Mutations in a minibinder designed against a Sphingomonas PqqD family protein

A tyrosine on an exposed β-strand marks the centre of the binding site on the target, a PqqD family peptide modification chaperone from Sphingomonas sp. The binder is a 94-residue minibinder. All structures and binding effects described here are inferred by computation, not measured.

Target sequence: MISAGDTVVQHEATLCSALDDDLIMIDVANGKYLTIDAIGAAIWQAIARPITVADLVEGLADHYAASREQIHVDVLAFLDNLASRGLVRIVPG

Starting binder sequence: EEEEEEEILRKFFKIIKKAIREAREEEEEEEEEEEEEEYTTIYVFSAFKDEDGEPVLTIERTRPNGKRGRTSRRRLPISEEDYDLLLYVRRRYR

That tyrosine is target Y33. In the starting model, the binder's first strand pairs with the target strand running from Y33 to T35. Binder helices 1 and 3 cover Y33 and its neighbours, while binder loops reach the target helix bearing D74, F78 and N81. All mutations are in the binder. Each mutant is made from and compared with the parent, the best design up to that point.

(1) Y43F with Y93I ranks about level with the parent. On the binder's pairing strand, F43 keeps the backbone hydrogen bond to target T35 but no longer packs against that residue. In helix 3, I93 retains the tyrosine's contact with target L15 and adds I26 and V28. The extra hydrophobic contact brings no net gain, and neither mutation is kept.

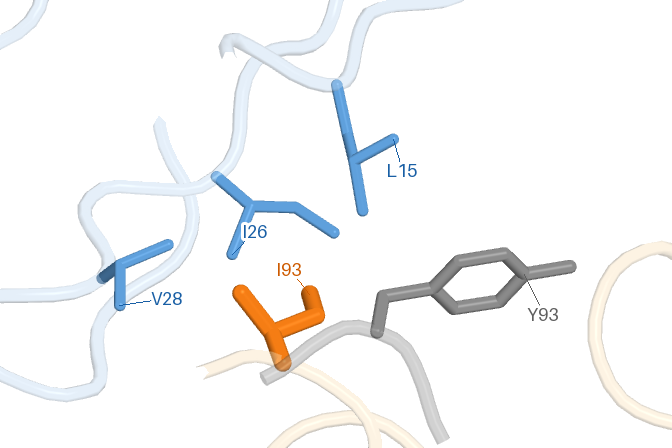
Y93I beside target L15, I26 and V28, with the old side chain in gray, the new one in orange and target residues in blue. The close-ups each come from a single predicted structure, whose polar contacts are dashed; the text follows the consensus of the predictions, so the two can differ.

(2) F12E with R90W leaves predicted affinity essentially unchanged. In binder helix 1, E12 hydrogen-bonds to target Y33 where the phenylalanine packed against it. In helix 3, W90 still touches target G31 but loses the arginine's hydrogen bond to that backbone and its contact with Y33. Binder I16 now reaches Y33, which may compensate. The parent stands.

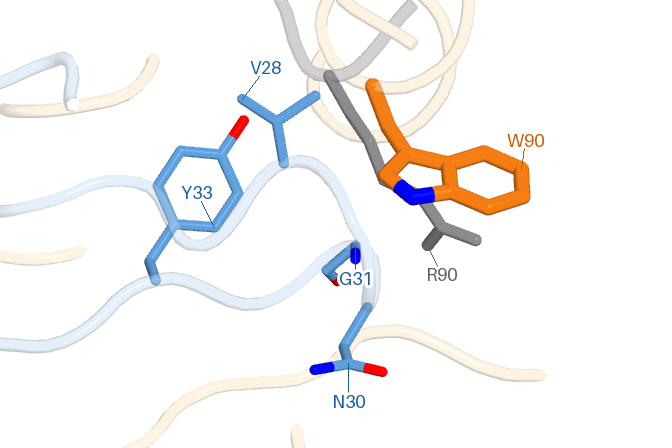
R90W near target V28, N30, G31 and Y33.

(3) F12V with Y43H ranks far better. The smaller V12 still packs on target Y33, and H43 keeps the backbone bond to target T35 while giving up side-chain packing there. Around them, binder F13 gains target I26, binder I16 gains Y33, and binder F45 gains target L34. Trimming bulky rings may let the surfaces settle together, although the F13 and I16 contacts also appear in mutant 2 without benefit. Neither mutation can be credited alone, and both pass into the new parent.

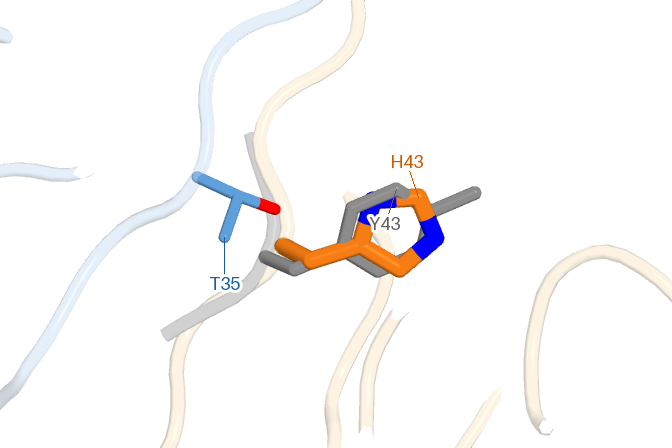
Y43H next to target T35.

(4) With K17R, the modelled interaction holds steady. The lysine in binder helix 1 lies against target L19 and I24. Arginine keeps L19, loses I24 and hydrogen-bonds to the backbone of target A18. Either long, basic side chain seems to suit this spot, and lysine stays.

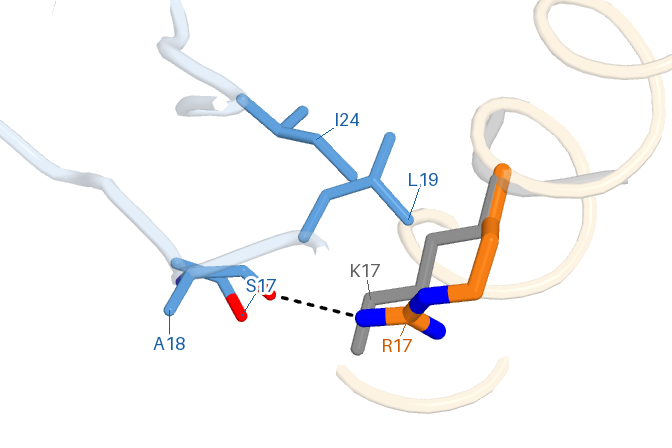
K17R among target S17, A18, L19 and I24.

(5) Predicted affinity is higher with N65A. In the parent, this binder loop asparagine only grazes target D74 and A77. Alanine packs against D74, and binder T40 also moves into contact with that aspartate, hydrogen-bonding to it through both backbone and side chain. Removing a poorly engaged amide plausibly lets the binder loops sit closer to the target helix. This mutant becomes the parent.

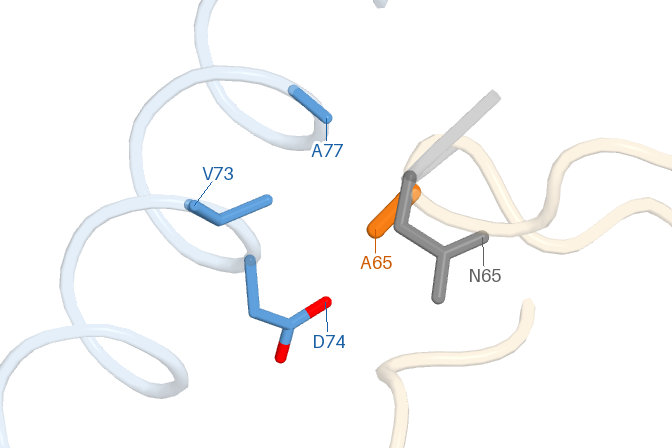
N65A facing target V73, D74 and A77.

(6) V12M with S46D ranks far worse. M12 keeps target Y33 and extends to I26, while binder F13 loses I26, as though displaced. On the binder strand, D46 touches target K32 without the serine's hydrogen bond, and no salt bridge forms despite the opposite charges. Binder Y93 also loses target V28. Either mutation could be responsible, and both are dropped.

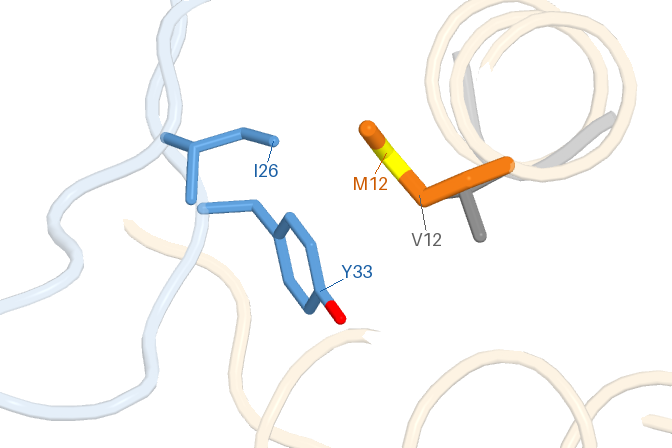
V12M beside target I26 and Y33.

(7) The modelled interaction gets weaker with E38F and F45Y. The binder's loop glutamate scarcely meets the target, whereas F38 packs against target I39, Y64, I71, D74 and V75. On the strand, Y45 keeps its backbone bond to target Y33 but loses L34, and the salt bridge between binder R21 and target D20 disappears. The new hydrophobic contacts are not enough to carry the pair, which is discarded.

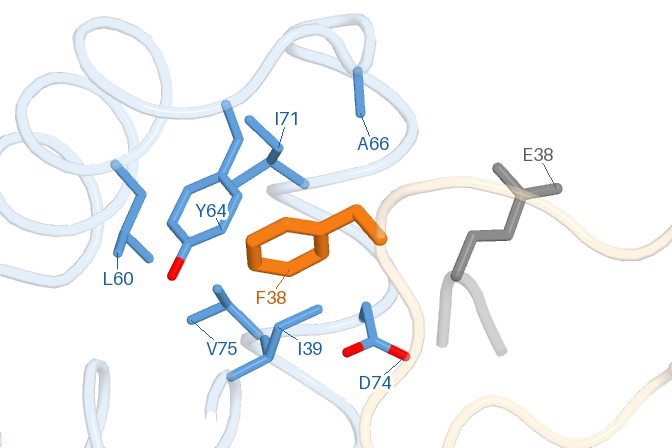
E38F with target I39, Y64, I71, D74 and V75 among the surrounding residues.

(8) P64I with K67G ranks worse than the parent. The binder's loop proline rests on target A77, F78 and N81; isoleucine exchanges N81 for D74. G67 forms a backbone hydrogen bond to D74, where lysine had no stable contact, while binder T40 leaves D74 to bond with target D37 and G40. Losing a proline and adding a glycine may make the loop too flexible. The parent is retained.

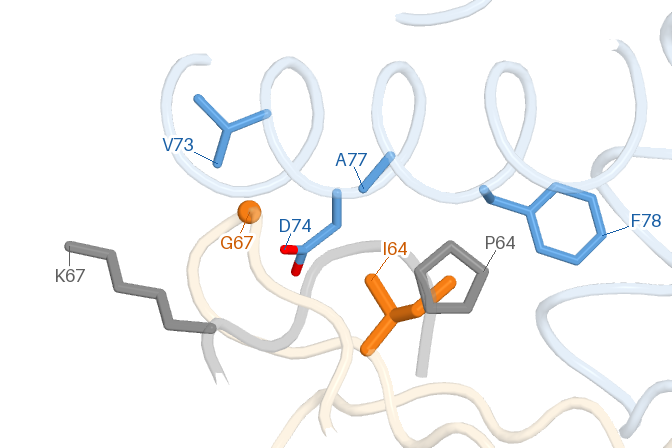
P64I and K67G near target V73, D74, A77 and F78, with the old binder overlaid on the new pose.

(9) L9I with K17N lowers predicted affinity. Both lie in binder helix 1, where L9 only brushes target I26 and I9 has no lasting contact. In the current parent, K17 hydrogen-bonds to the backbone of target A18 and packs on L19 and I24; asparagine retains only L19. Its shorter reach is a likely cause, consistent with arginine being tolerated, though L9I may contribute. Neither is kept.

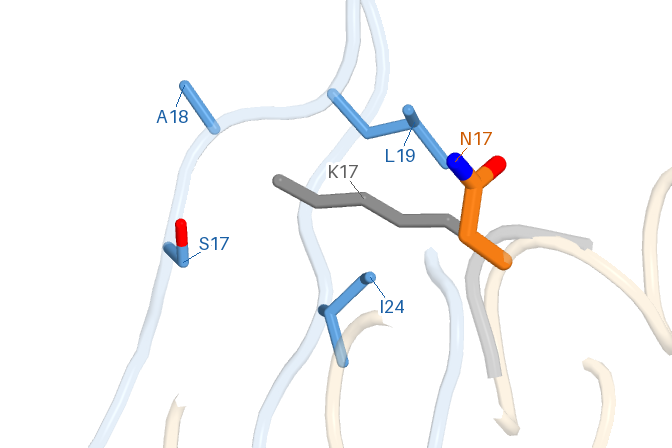
K17N among target S17, A18, L19 and I24.

(10) E37P with T40I makes no appreciable difference to the ranking. Binder loop position 37 has no persistent target contact with either side chain. I40 packs on target I39, D74 and F78 as threonine does, but the hydrogen bonds to D74 are gone. This partly hydrophobic patch appears to accept either β-branched residue. The parent is unchanged.

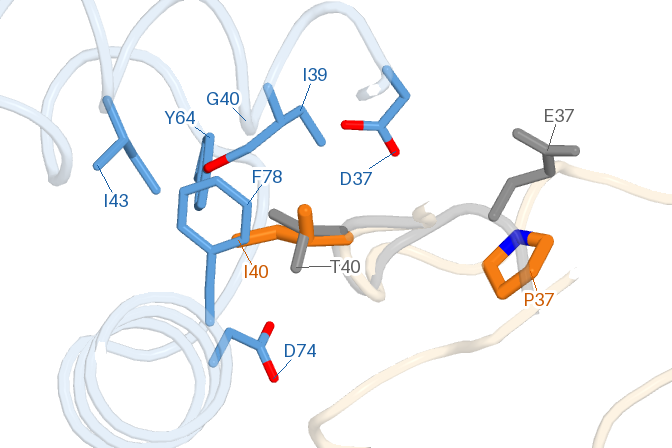
T40I and E37P, with target residues including I39, D74 and F78.

(11) V44L alone makes the modelled interaction far weaker. The valine, in the binder's pairing strand, packs against target K32 and L34. Leucine keeps K32 but trades L34 for R85. The hydrogen bond from binder S46 to K32 and the salt bridge from binder R21 to target D20 are also lost. Leucine is longer and less inclined to form strands, so it probably fits poorly beside L34 and disturbs the pairing. Valine stays.

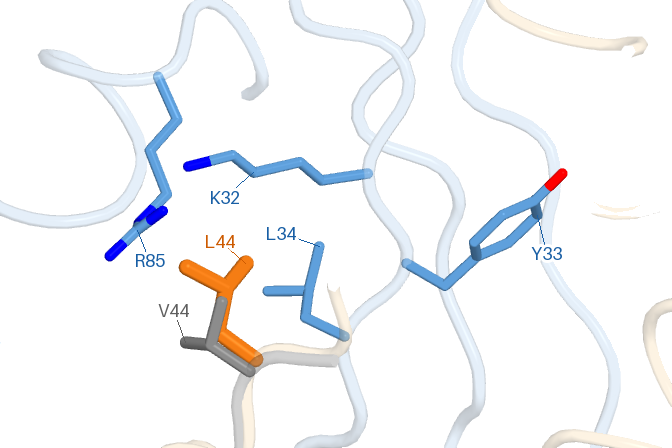
V44L near target K32, Y33, L34 and R85.

(12) For K14N with A65G, predicted affinity is much the same. Position 14 in binder helix 1 makes no consistent target contact before or after. G65 only skims target V73, D74 and A77, where alanine packs on D74. The gain in mutant 5 may therefore owe more to removing asparagine than to alanine's methyl group. Neither mutation is adopted.

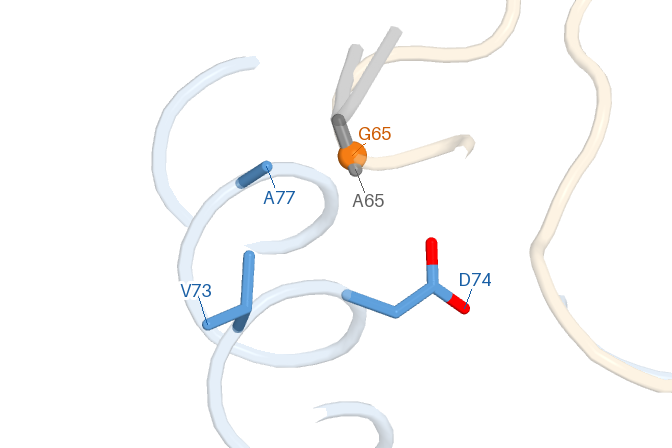
A65G facing target V73, D74 and A77.

(13) H43R with F45Y ranks worse. Both binder strand positions keep their backbone bonds, to target T35 and Y33 respectively. Y45 preserves the phenylalanine's packing and even adds a hydrogen bond to T35. Nearby, binder T41 stops packing on target D37 and binder S46 loses its bond to target K32, suggesting a slight shift along the strand. The pair is set aside.

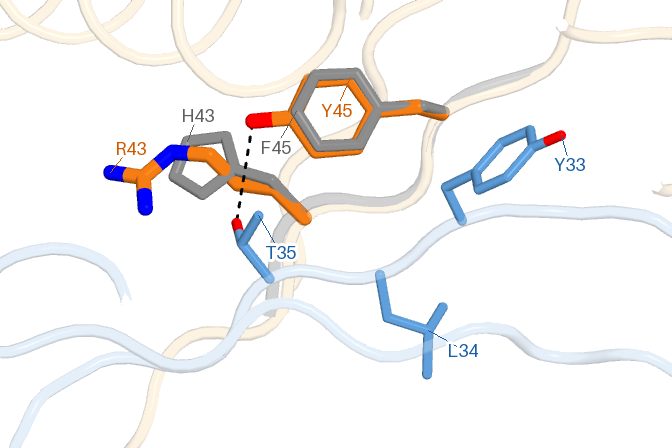
F45Y and H43R along target Y33, L34 and T35.

(14) Predicted affinity is far lower with F45Y and L86F. Binder Y45 loses target L34, while F86 in helix 3 keeps the leucine's packing and backbone hydrogen bond to target Y33. Two enlarged side chains may crowd that ring. Every mutant carrying F45Y ranks below its parent, which casts suspicion on the added hydroxyl, but it is never tested alone. Both mutations are dropped.

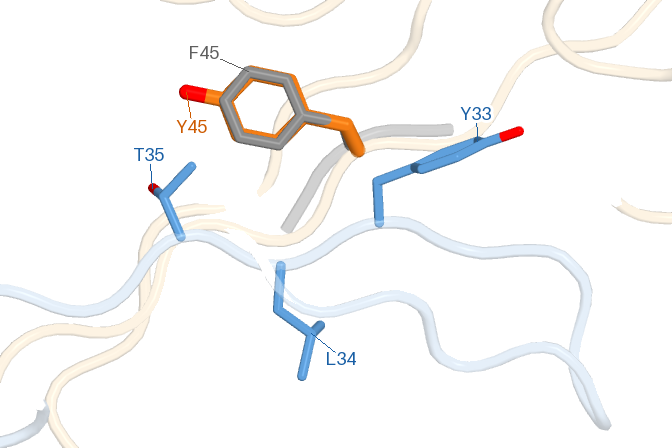
F45Y against target Y33, L34 and T35.

(15) T40I on its own leaves the modelled interaction about as strong as before. As in mutant 10, the binder isoleucine packs on target I39, D74 and F78 without hydrogen-bonding to D74. The salt bridge from binder R21 to target D20 lapses too. Neither polar link thus seems essential, although added hydrophobic burial may offset their loss. Threonine is retained.

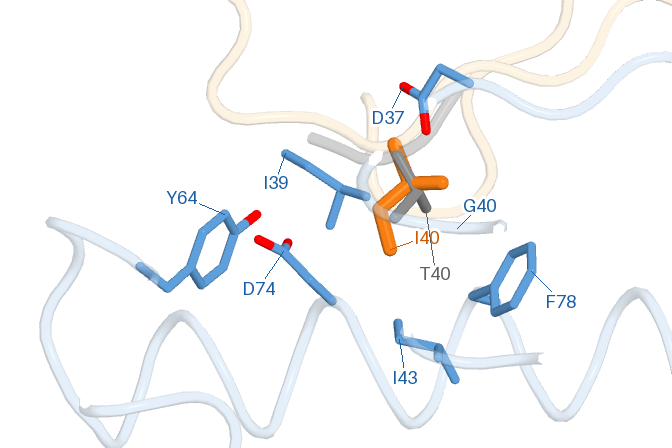
T40I, with target residues including I39, D74 and F78.

(16) F13L with F45L ranks far worse. In binder helix 1, L13 keeps target S17 and I24 but loses C16 and I26. On the strand, L45 keeps its backbone bond and packing with target Y33 but loses L34 and T35. Leucine apparently cannot cover the surface that these rings do, though the two effects cannot be separated. Both phenylalanines remain.

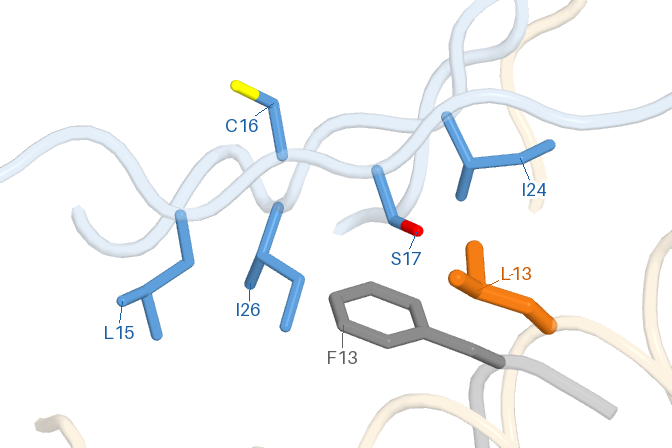
F13L near target L15, C16, S17, I24 and I26.

(17) I42L has no clear effect on predicted affinity. The binder's strand isoleucine touches target L34, F78 and N81, whereas leucine sits against I36 and F78. This hydrophobic groove between the target's strand and helix seems to accommodate either shape. Binder S46 loses its bond to target K32 here as well, so that loss alone is unlikely to explain the declines in earlier mutants. The parent stands.

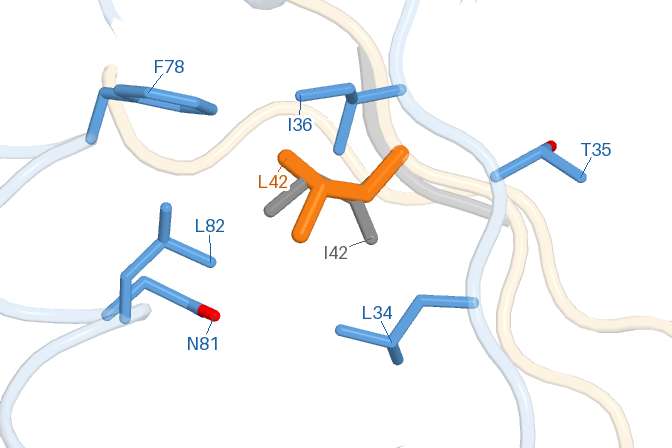
I42L among target L34, T35, I36, F78, N81 and L82.

The best design overall is mutant 5, which carries F12V, Y43H and N65A. It ranks far better than the starting design, and its interface is predicted with confidence.

Final binder sequence: EEEEEEEILRKVFKIIKKAIREAREEEEEEEEEEEEEEYTTIHVFSAFKDEDGEPVLTIERTRPAGKRGRTSRRRLPISEEDYDLLLYVRRRYR

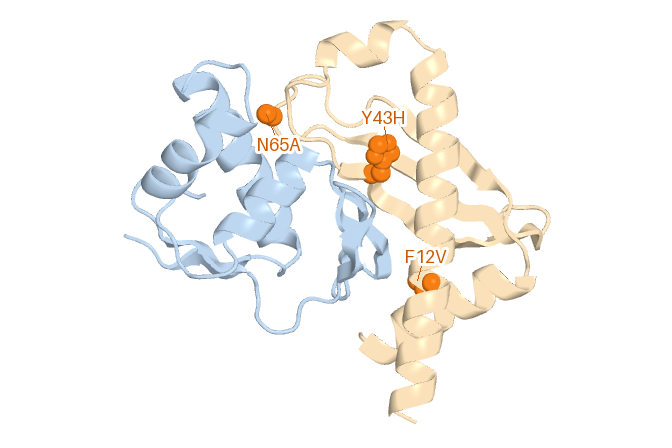
The final complex, with the target in pale blue, the binder in pale orange and side chains that differ from the start as orange spheres.

For this target, the predictions favor a binder strand paired backbone to backbone with target Y33 and T35. Along it, they prefer valine at binder position 44 against target L34 and phenylalanine at 45, while 42 can be isoleucine or leucine against target F78. In helix 1, they favor phenylalanine at 13 over target I24 and I26, and a long basic residue at 17 near target A18 and L19. Valine at 12 and histidine at 43 are favored as a pair. Facing the target helix around D74, the preferred loops have threonine or isoleucine at 40, proline at 64 and a very small residue at 65.

The clearest change to avoid is leucine at 44. Paired mutations also argue, less directly, against tyrosine at 45, leucine at 13 and 45, a shorter side chain at 17, added bulk beside target Y33 and a looser loop around 64. Extra contacts alone do not reliably raise predicted affinity; the gains here come with smaller side chains that leave the strand pairing intact.